Side-chain choices in a nanobody against YedF

The target is YedF, a putative sulfur carrier protein, and the sequence used here may be one domain of it.

Target sequence: MNEKKTIVPDYRLDMVGEPCPYPAVATLEAMPSLKKGEILEVVSDCPQSINNIPLDAKNYGYTVLDIQQDGPTIRYLIQK

Starting nanobody: QVQLVESGGGLVQAGGSLRLSCAASGSISSINIMGWYRQAPGKQRELVAAIDSTGRPFYADSVKGRFTISRDNAKNTVYLQMNSLKPGDTAVYYCNLFEILGFSYEHYWGQGTQVTVSS

This is the structural model for those sequences.
């Protein structure tokens, strides 16, 4: 049986319904609260977040573990 | 509990200027975004401009270059300088405080101030 990789986030930030730039800004404001290695799940339906959140994570030294898009909804897993 | 009080709205001719102010009071975390939304009759409320706690601004494309957002963290006050106003800017303008508490958030809204731009 092929192992399906399941990453269990430590915290969730639900930004569905929030306009750009809020998901990206909220992500950056939340990440300092994580301990090293902890994972934040961010959910957004703001189209520009697909560019902004990964770029901000890279610039701040966070790791983007996963990005899944389901229609208009985009789910990010970001590790400190 | 947070309260937001807007001021500065009114009637102005196209090409004119207005400055909106919004003072936030109450218990406010240092992690927040202040901003301005607007809603015209029959339309959805839309973000006009936002500014985070470090002072970095964001503008909707429709107002970029004409509006300037700023904040005074010591006074918990956000300002919107609106220049080169157009009739399409006519709306009720709402002050908004977006506050992140741990990994949840809250929006707080002012009562709104009417901005009317006549041709």
């Amino acid at each position: 049986m092929n192992e399906k990789k399941t990453i269990v986030p430590d915290y969730r930030l639900d930004m569905v319904g929030e306009p750009c730039p809020y998901p990206a800004v909220a992500t950056l404001e939340a990440m300092p609260s994580l301990k090293k290695g902890e994972i934040l799940e961010v959910v957004s339906d703001c189209p520009q977040s697909i560019n902004n959140i990964p770029l901000d994570a890279k610039n701040y030294g966070y790791t983007v573990l996963d990005i899944q898009q389901d229609g208009p909804t985009i789910r990010y897993l970001i590790q400190k | 509990q947070v309260q937001l009080v807007e001021s500065g709205g009114g009637l102005v001719q196209a090409g004119g200027s207005l400055r909106l102010s919004c003072a936030a009071s109450g218990s406010i975390s240092s992690i927040n975004i202040m901003g301005w939304y607007r809603q015209a009759p029959g339309k959805q409320r839309e973000l006009v401009a936002a500014i985070d706690s470090t002072g970095r601004p964001f503008y909707a494309d429709s107002v970029k270059g004409r509006f300037t957002i700023s904040r005074d963290n010591a006074k918990n006050t956000v300002y919107l300088q609106m220049n080169s106003l157009k009739p399409g800017d006519t709306a009720v303008y709402y002050c908004n405080l977006f506050e992140i508490l741990g990994f949840s958030y809250e929006h707080y809204w002012g009562q709104g101030t009417q901005v009317t731009v006549s041709s």

The site spans a helix bearing Y22, A26, E29, A30 and S33, the preceding loop from M15 to P21, and strand residues including Y11 and L40. Numbering is sequential along each chain and follows no antibody scheme. Every replacement is in the nanobody, and each candidate is made from and compared with the incumbent, the best design so far. However believable they look, all structures and binding effects here are computed, not measured.

What happens when I100V shortens a CDR3 side chain? The modelled interaction is about as strong as before, and the incumbent stays. Valine lies against the target's A26 and E29 just as isoleucine does, so the extra carbon seems dispensable.

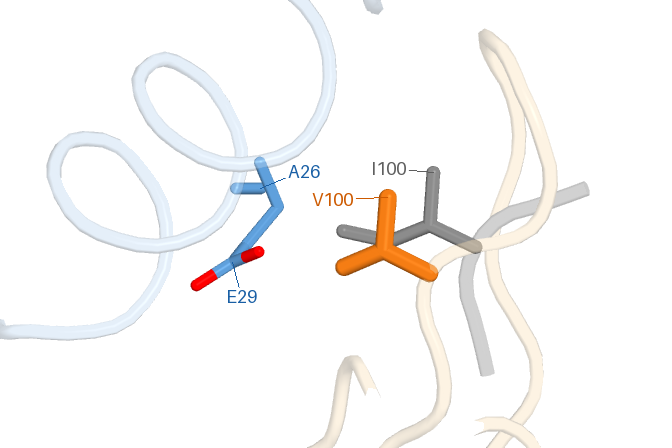
I100V beside target residues A26 and E29, with the old side chain gray, the new one orange and the target's residues blue. The close-ups each come from a single predicted structure, whose polar contacts are dashed; the discussion ignores those that don't recur across predictions.

How does F58L in CDR2 fare together with G102S in CDR3? The pair is predicted to weaken binding and is dropped. In the incumbent, F58 rests on the target's C20 and P21, and G102 grazes the target's A30. The candidate cannot be placed reliably on the target, so its contacts are unknown, and neither replacement can be blamed alone.

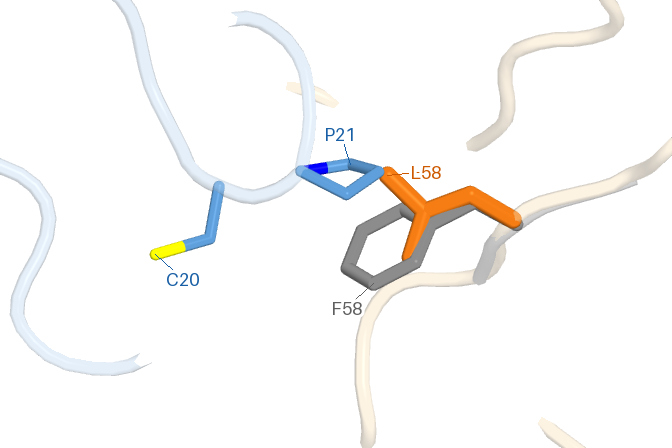
F58L with target residues C20 and P21.

What about I31V in CDR1 combined with F98M in CDR3? The calculation favors this candidate, which becomes the incumbent. Valine keeps isoleucine's contact with the target's E29, and methionine keeps phenylalanine's contacts with the target's M15 and Y22. A flexible chain may settle between those two more easily than a rigid ring, but the unchanged partners do not explain the gain, and either replacement could be responsible.

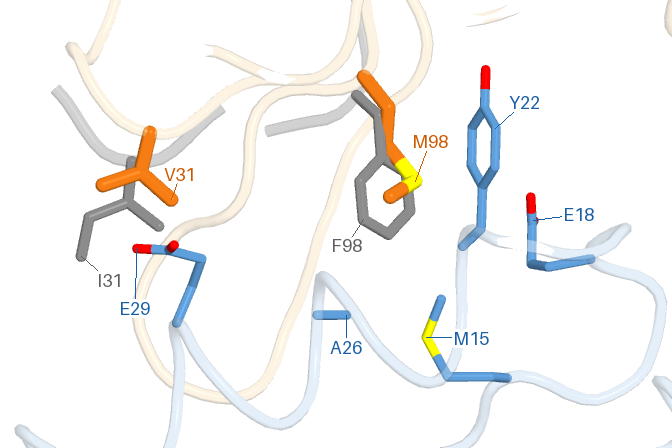
F98M and I31V with target residues M15, E18, Y22, A26 and E29.

What does an acid do in CDR3, through Y105D? The modelled interaction gets weaker, so tyrosine stays. Y105 lies against the target's M15 and E18 and hydrogen bonds to both E18 and the backbone of D14. Aspartate gives up all of this and puts a negative charge near the negative E18, which probably adds repulsion.

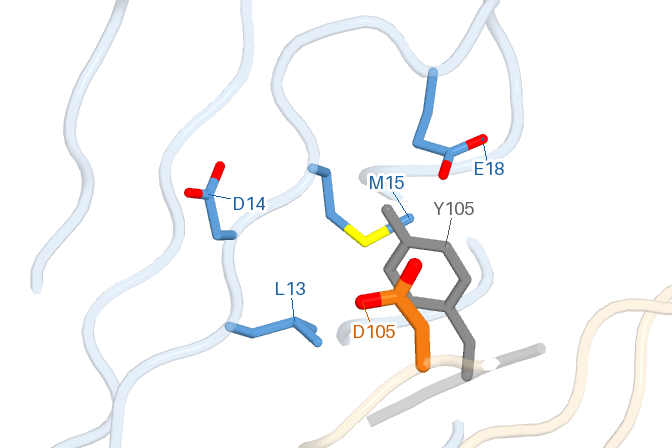
Y105D with target residues L13, D14, M15 and E18.

And if Y105G removes that side chain altogether? This is also disfavored by the calculation and is not kept. Glycine has no lasting contact with the target. Since it brings no charge, losing tyrosine's packing and hydrogen bonds appears costly even without repulsion.

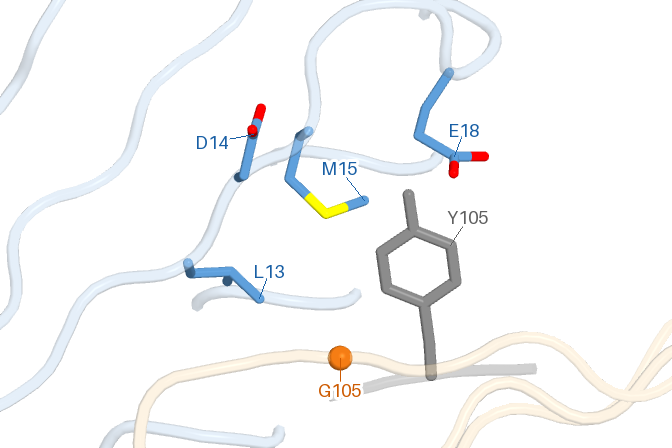
Y105G with target residues L13, D14, M15 and E18.

What comes of adding a hydroxyl to a CDR2 ring with F58Y? Predicted binding is essentially unchanged, and the incumbent stands. Tyrosine still rests on the target's P21, though it loses phenylalanine's contact with C20. Aromatic rings stack well against proline, which may be the contact that matters here.

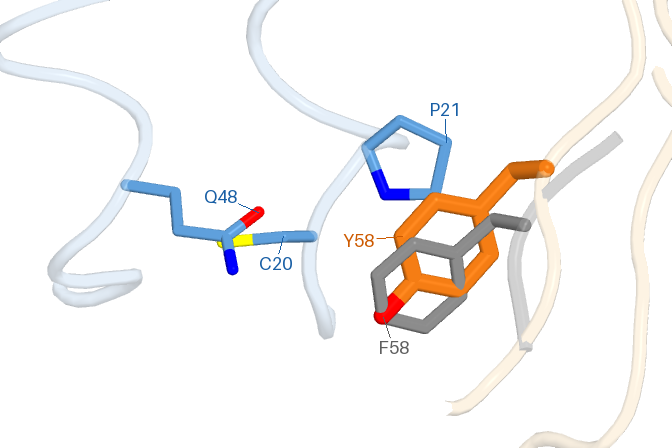
F58Y with target residues C20, P21 and Q48.

How does the design respond to a larger side chain in CDR2, through A50W? The modelled interaction gets much weaker, and alanine is retained. Its methyl group sits directly against the target's Y22, while the tryptophan candidate has no dependable bound arrangement. The likely reason is that the bulky ring system cannot fit where the two proteins already meet closely.

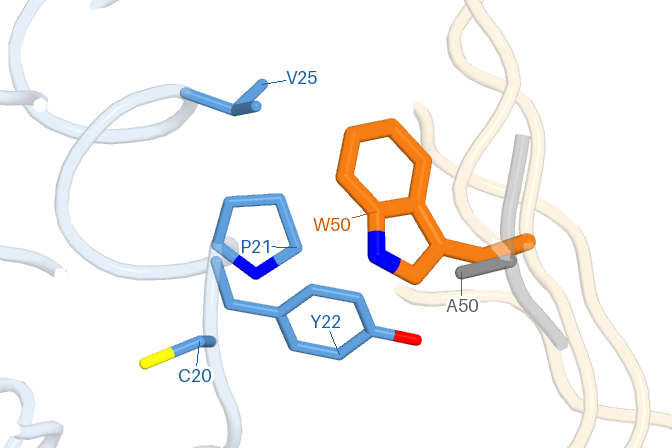
A50W with target residues C20, P21, Y22 and V25.

What does H107N, exchanging a CDR3 ring for an amide, bring? It is predicted to strengthen binding and joins the incumbent. Histidine hydrogen bonds to the target's E18 and presses against E18 and Y22. Asparagine keeps only the hydrogen bond, while the nanobody's framework Y37 gains contact with the target's P19. The smaller donor may satisfy the glutamate while letting neighboring surfaces settle together.

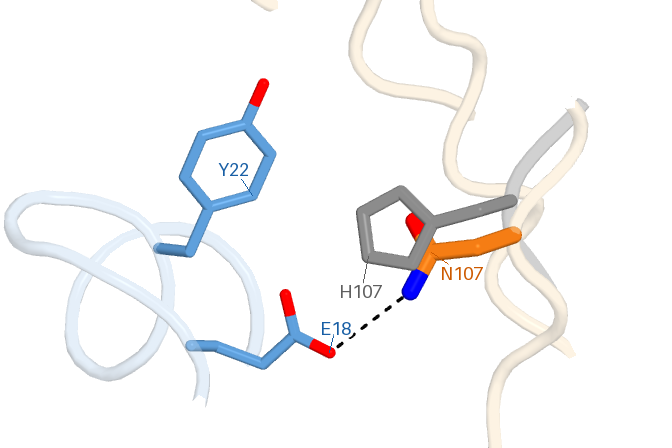
H107N with target residues E18 and Y22.

What does an amide do in CDR2, through F58N? The calculation disfavors it, so F58 remains. In this incumbent the ring covers the target's P21 and V25, but asparagine reaches only P21. The nanobody's D52 picks up contact with V25, apparently without compensating. Given the tyrosine result, this nonpolar patch seems to prefer an aromatic ring to a small polar group.

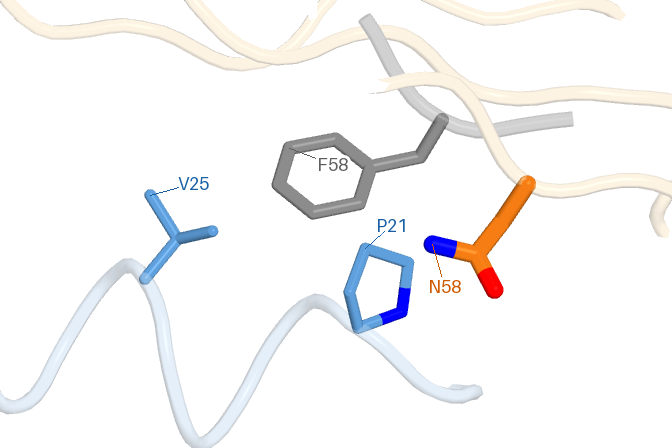
F58N with target residues P21 and V25.

What happens when V31A trims CDR1 further? The modelled interaction gets stronger, making this the new incumbent. Valine lies against the target's E29, whereas alanine only brushes it, and the nanobody's D52 gains contact with the target's V25. Less hydrophobic bulk beside a charged carboxylate may suit this spot, or may let CDR2 sit closer.

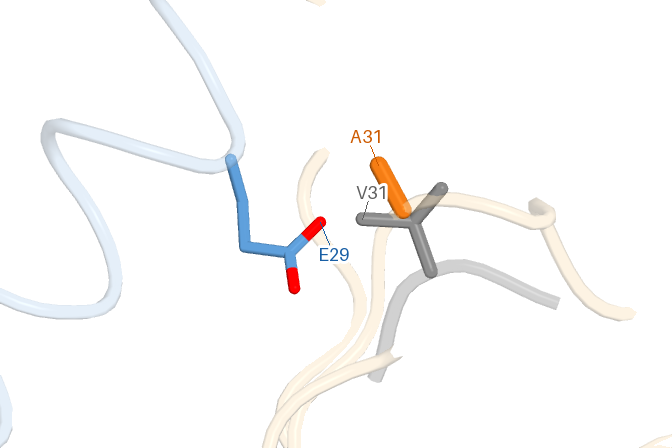
V31A with target residue E29.

How does F103W, enlarging an aromatic side chain in CDR3, turn out? It is predicted to weaken binding and is set aside. F103 nestles among the target's Y11, A30, S33, L34 and L40, a largely hydrophobic pocket between helix and strands. Tryptophan retains only Y11 and S33, suggesting that it is too broad to seat fully.

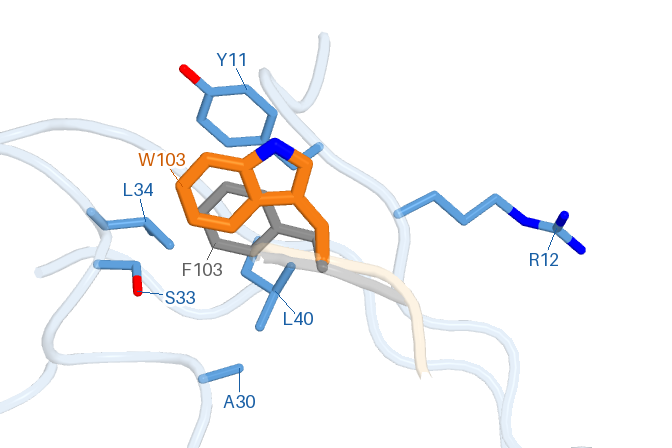
F103W with target residues Y11, R12, A30, S33, L34 and L40.

What does a positive charge in CDR1 do, through S30K? The calculation shows no clear preference, and serine stays. The serine only skims the target's E29, and lysine forms no persistent contact. An opposite charge in the neighborhood seems to offer little when it finds no partner.

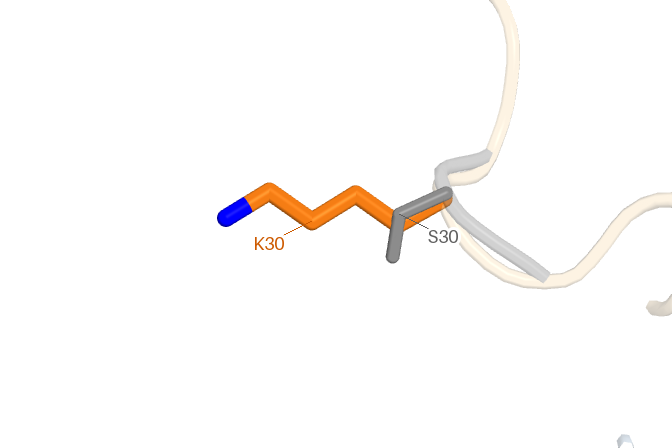
S30K, with no target residue close enough to be drawn.

What follows from removing a CDR2 charge with R56S? The modelled interaction gets weaker, and arginine is kept. The nanobody's R56 forms a salt bridge with the target's D56, whereas the short, neutral serine holds no steady contact. A backbone hydrogen bond between the nanobody's S53 and the target's E29 also disappears, so the bridge may help position the whole loop.

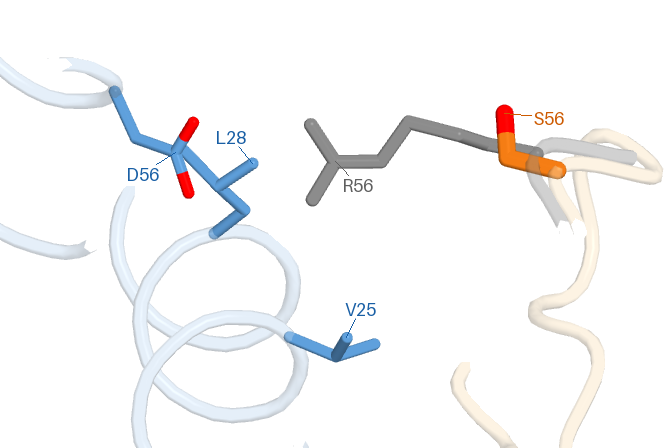
R56S with target residues V25, L28 and D56.

What if F103R puts a long, charged side chain in CDR3? This candidate is disfavored by the calculation and discarded. Of phenylalanine's partners on the target, arginine keeps only Y11, probably because a charged group is poorly suited to burial among leucines. The nanobody's Y105 regains its hydrogen bond to the target's D14 backbone, while the nanobody's D52 loses contact with the target's V25.

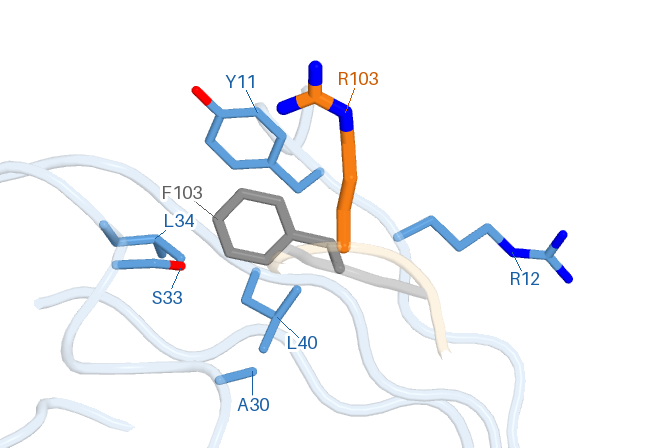
F103R with target residues Y11, R12, A30, S33, L34 and L40.

How does arginine fare in CDR2, through S53R? Predicted binding stays about level, leaving the incumbent in place. Serine hydrogen bonds to the target's E29, with backbone involvement as well, while arginine lies along E29 and forms a salt bridge. The nanobody's A31 also closes on E29, and its D52 no longer sits near that like charge. However, the nanobody's I33 and I100 lose contact with the target's A26 and A30, respectively, so gains and losses may cancel.

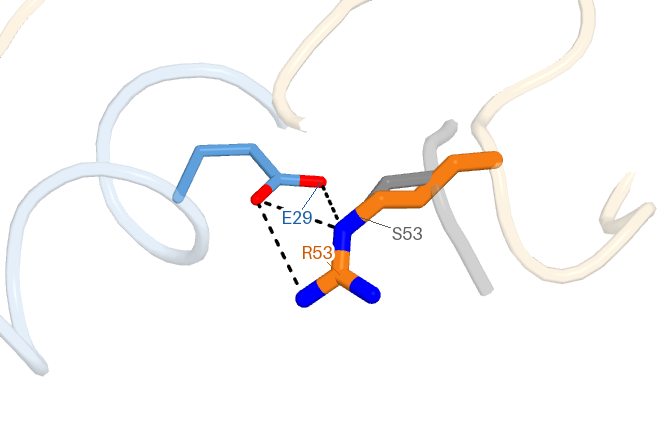
S53R with target residue E29.

What results from pairing S30A in CDR1 with S53T in CDR2? Together they are predicted to weaken binding, and neither is carried forward. The light touch of S30 and the hydrogen bonds of S53, all involving the target's E29, vanish, and neither new residue engages the target steadily. The nanobody's A31 moves against E29, while its I100 leaves the target's A30. The lost hydrogen bonds are a plausible cause, but neither replacement is tested alone.

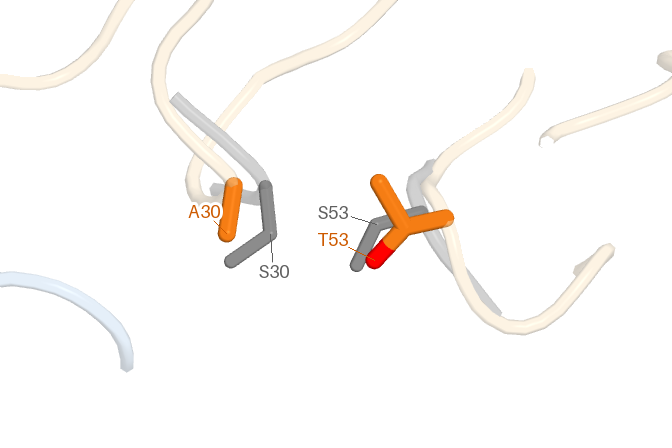
S53T and S30A, with the old binder laid onto the new pose and no target residue close enough to be drawn.

How about N32S in CDR1 alongside F103V in CDR3? The modelled interaction gets weaker, and the incumbent holds. Serine grazes the target's E29 much as asparagine does. Valine keeps the target's Y11 and L40 but loses A30, S33 and L34, while the nanobody's Y105 gains contact with the target's L13 and a hydrogen bond to the D14 backbone. An underfilled pocket is a reasonable suspect, though N32S could contribute.

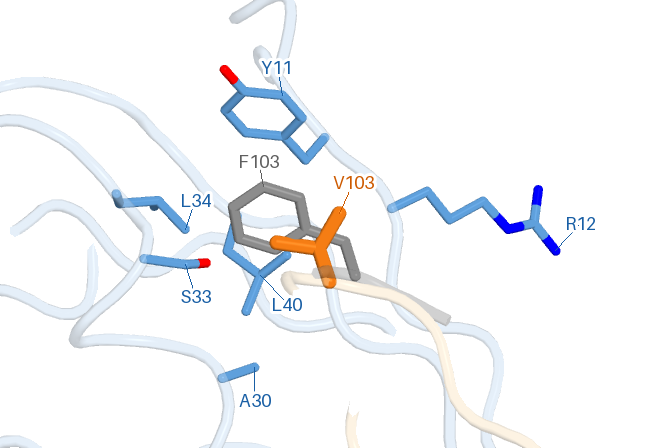
F103V with target residues Y11, R12, A30, S33, L34 and L40.

What does F103I do on its own? The calculation strongly disfavors it, and phenylalanine stays. Like valine, isoleucine reaches only the target's Y11 and L40, and the nanobody's Y105 again bonds to the target's D14 backbone. Hydrophobicity alone seems insufficient without the flat ring's shape. The contacts do not explain why this drop is so much larger than those of the other candidates at this position.

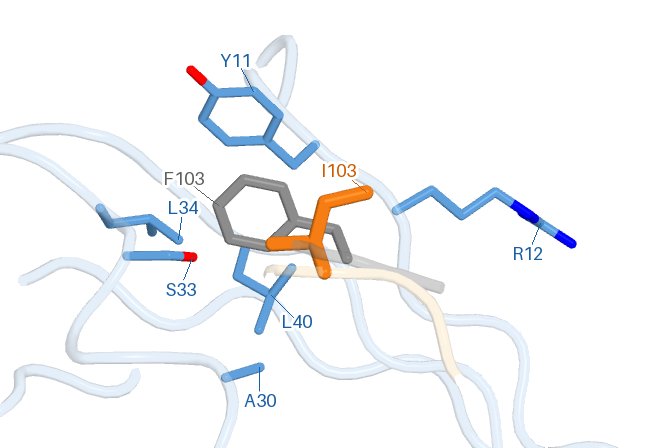
F103I with target residues Y11, R12, A30, S33, L34 and L40.

What happens when G102T gives a CDR3 glycine a side chain? Binding is predicted to weaken, so glycine is retained. Glycine lightly touches the target's A30 and S33, whereas threonine leans on Y11, and the nanobody's A31 gains contact with the target's E29. Meanwhile the neighboring F103 loses the target's A30, S33 and L34. Glycine's small size or backbone freedom probably lets that ring seat properly.

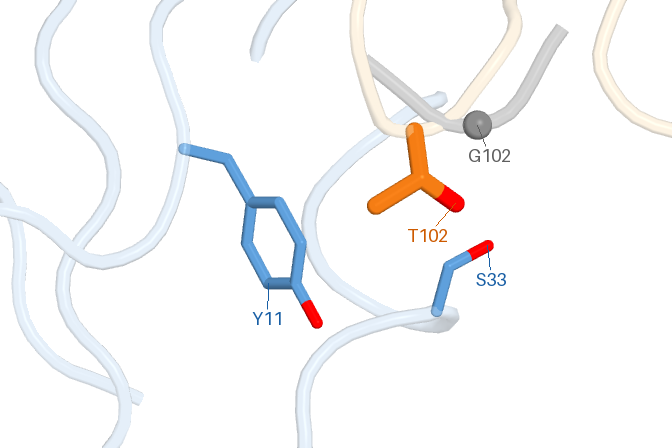
G102T with target residues Y11 and S33.

The best design overall carries I31A, reached by way of valine, together with F98M and H107N. Its modelled interaction is much stronger than that of the starting nanobody, and its interface is predicted with confidence.

Final nanobody: QVQLVESGGGLVQAGGSLRLSCAASGSISSANIMGWYRQAPGKQRELVAAIDSTGRPFYADSVKGRFTISRDNAKNTVYLQMNSLKPGDTAVYYCNLMEILGFSYENYWGQGTQVTVSS

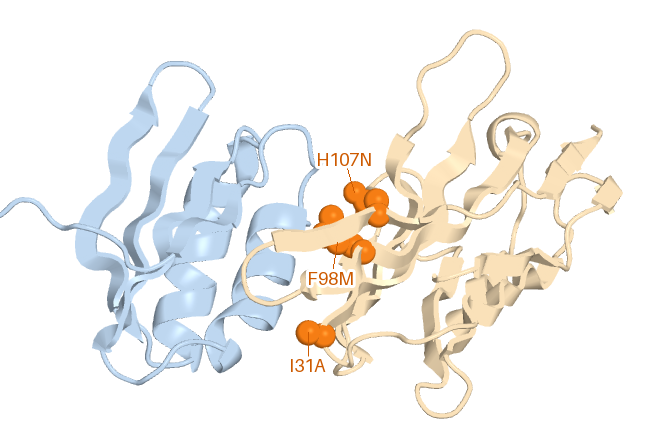
The whole final complex, with the target pale blue, the binder pale orange and the side chains that differ from the start as orange spheres.

Against this target, the predictions favor phenylalanine at nanobody position 103, filling the pocket formed by the target's Y11, A30, S33, L34 and L40, with glycine beside it at 102. Around the target's E18 they favor tyrosine at 105 and a compact hydrogen bond donor, asparagine, at 107. The target's Y22 is met by a small alanine at nanobody position 50 and by methionine at 98, although the latter is only tested in a pair.

In CDR2, the predictions favor an aromatic ring at 58 over the target's P21 and arginine at 56 opposite the target's D56. Position 53 accepts serine or arginine, both of which engage the target's E29, while nearby position 31 does best with alanine. Either isoleucine or valine serves at 100. The calculations argue against bulk at 50, an acid or glycine at 105, a small polar residue at 56 or 58, threonine at 102, and larger, charged or branched substitutes for F103.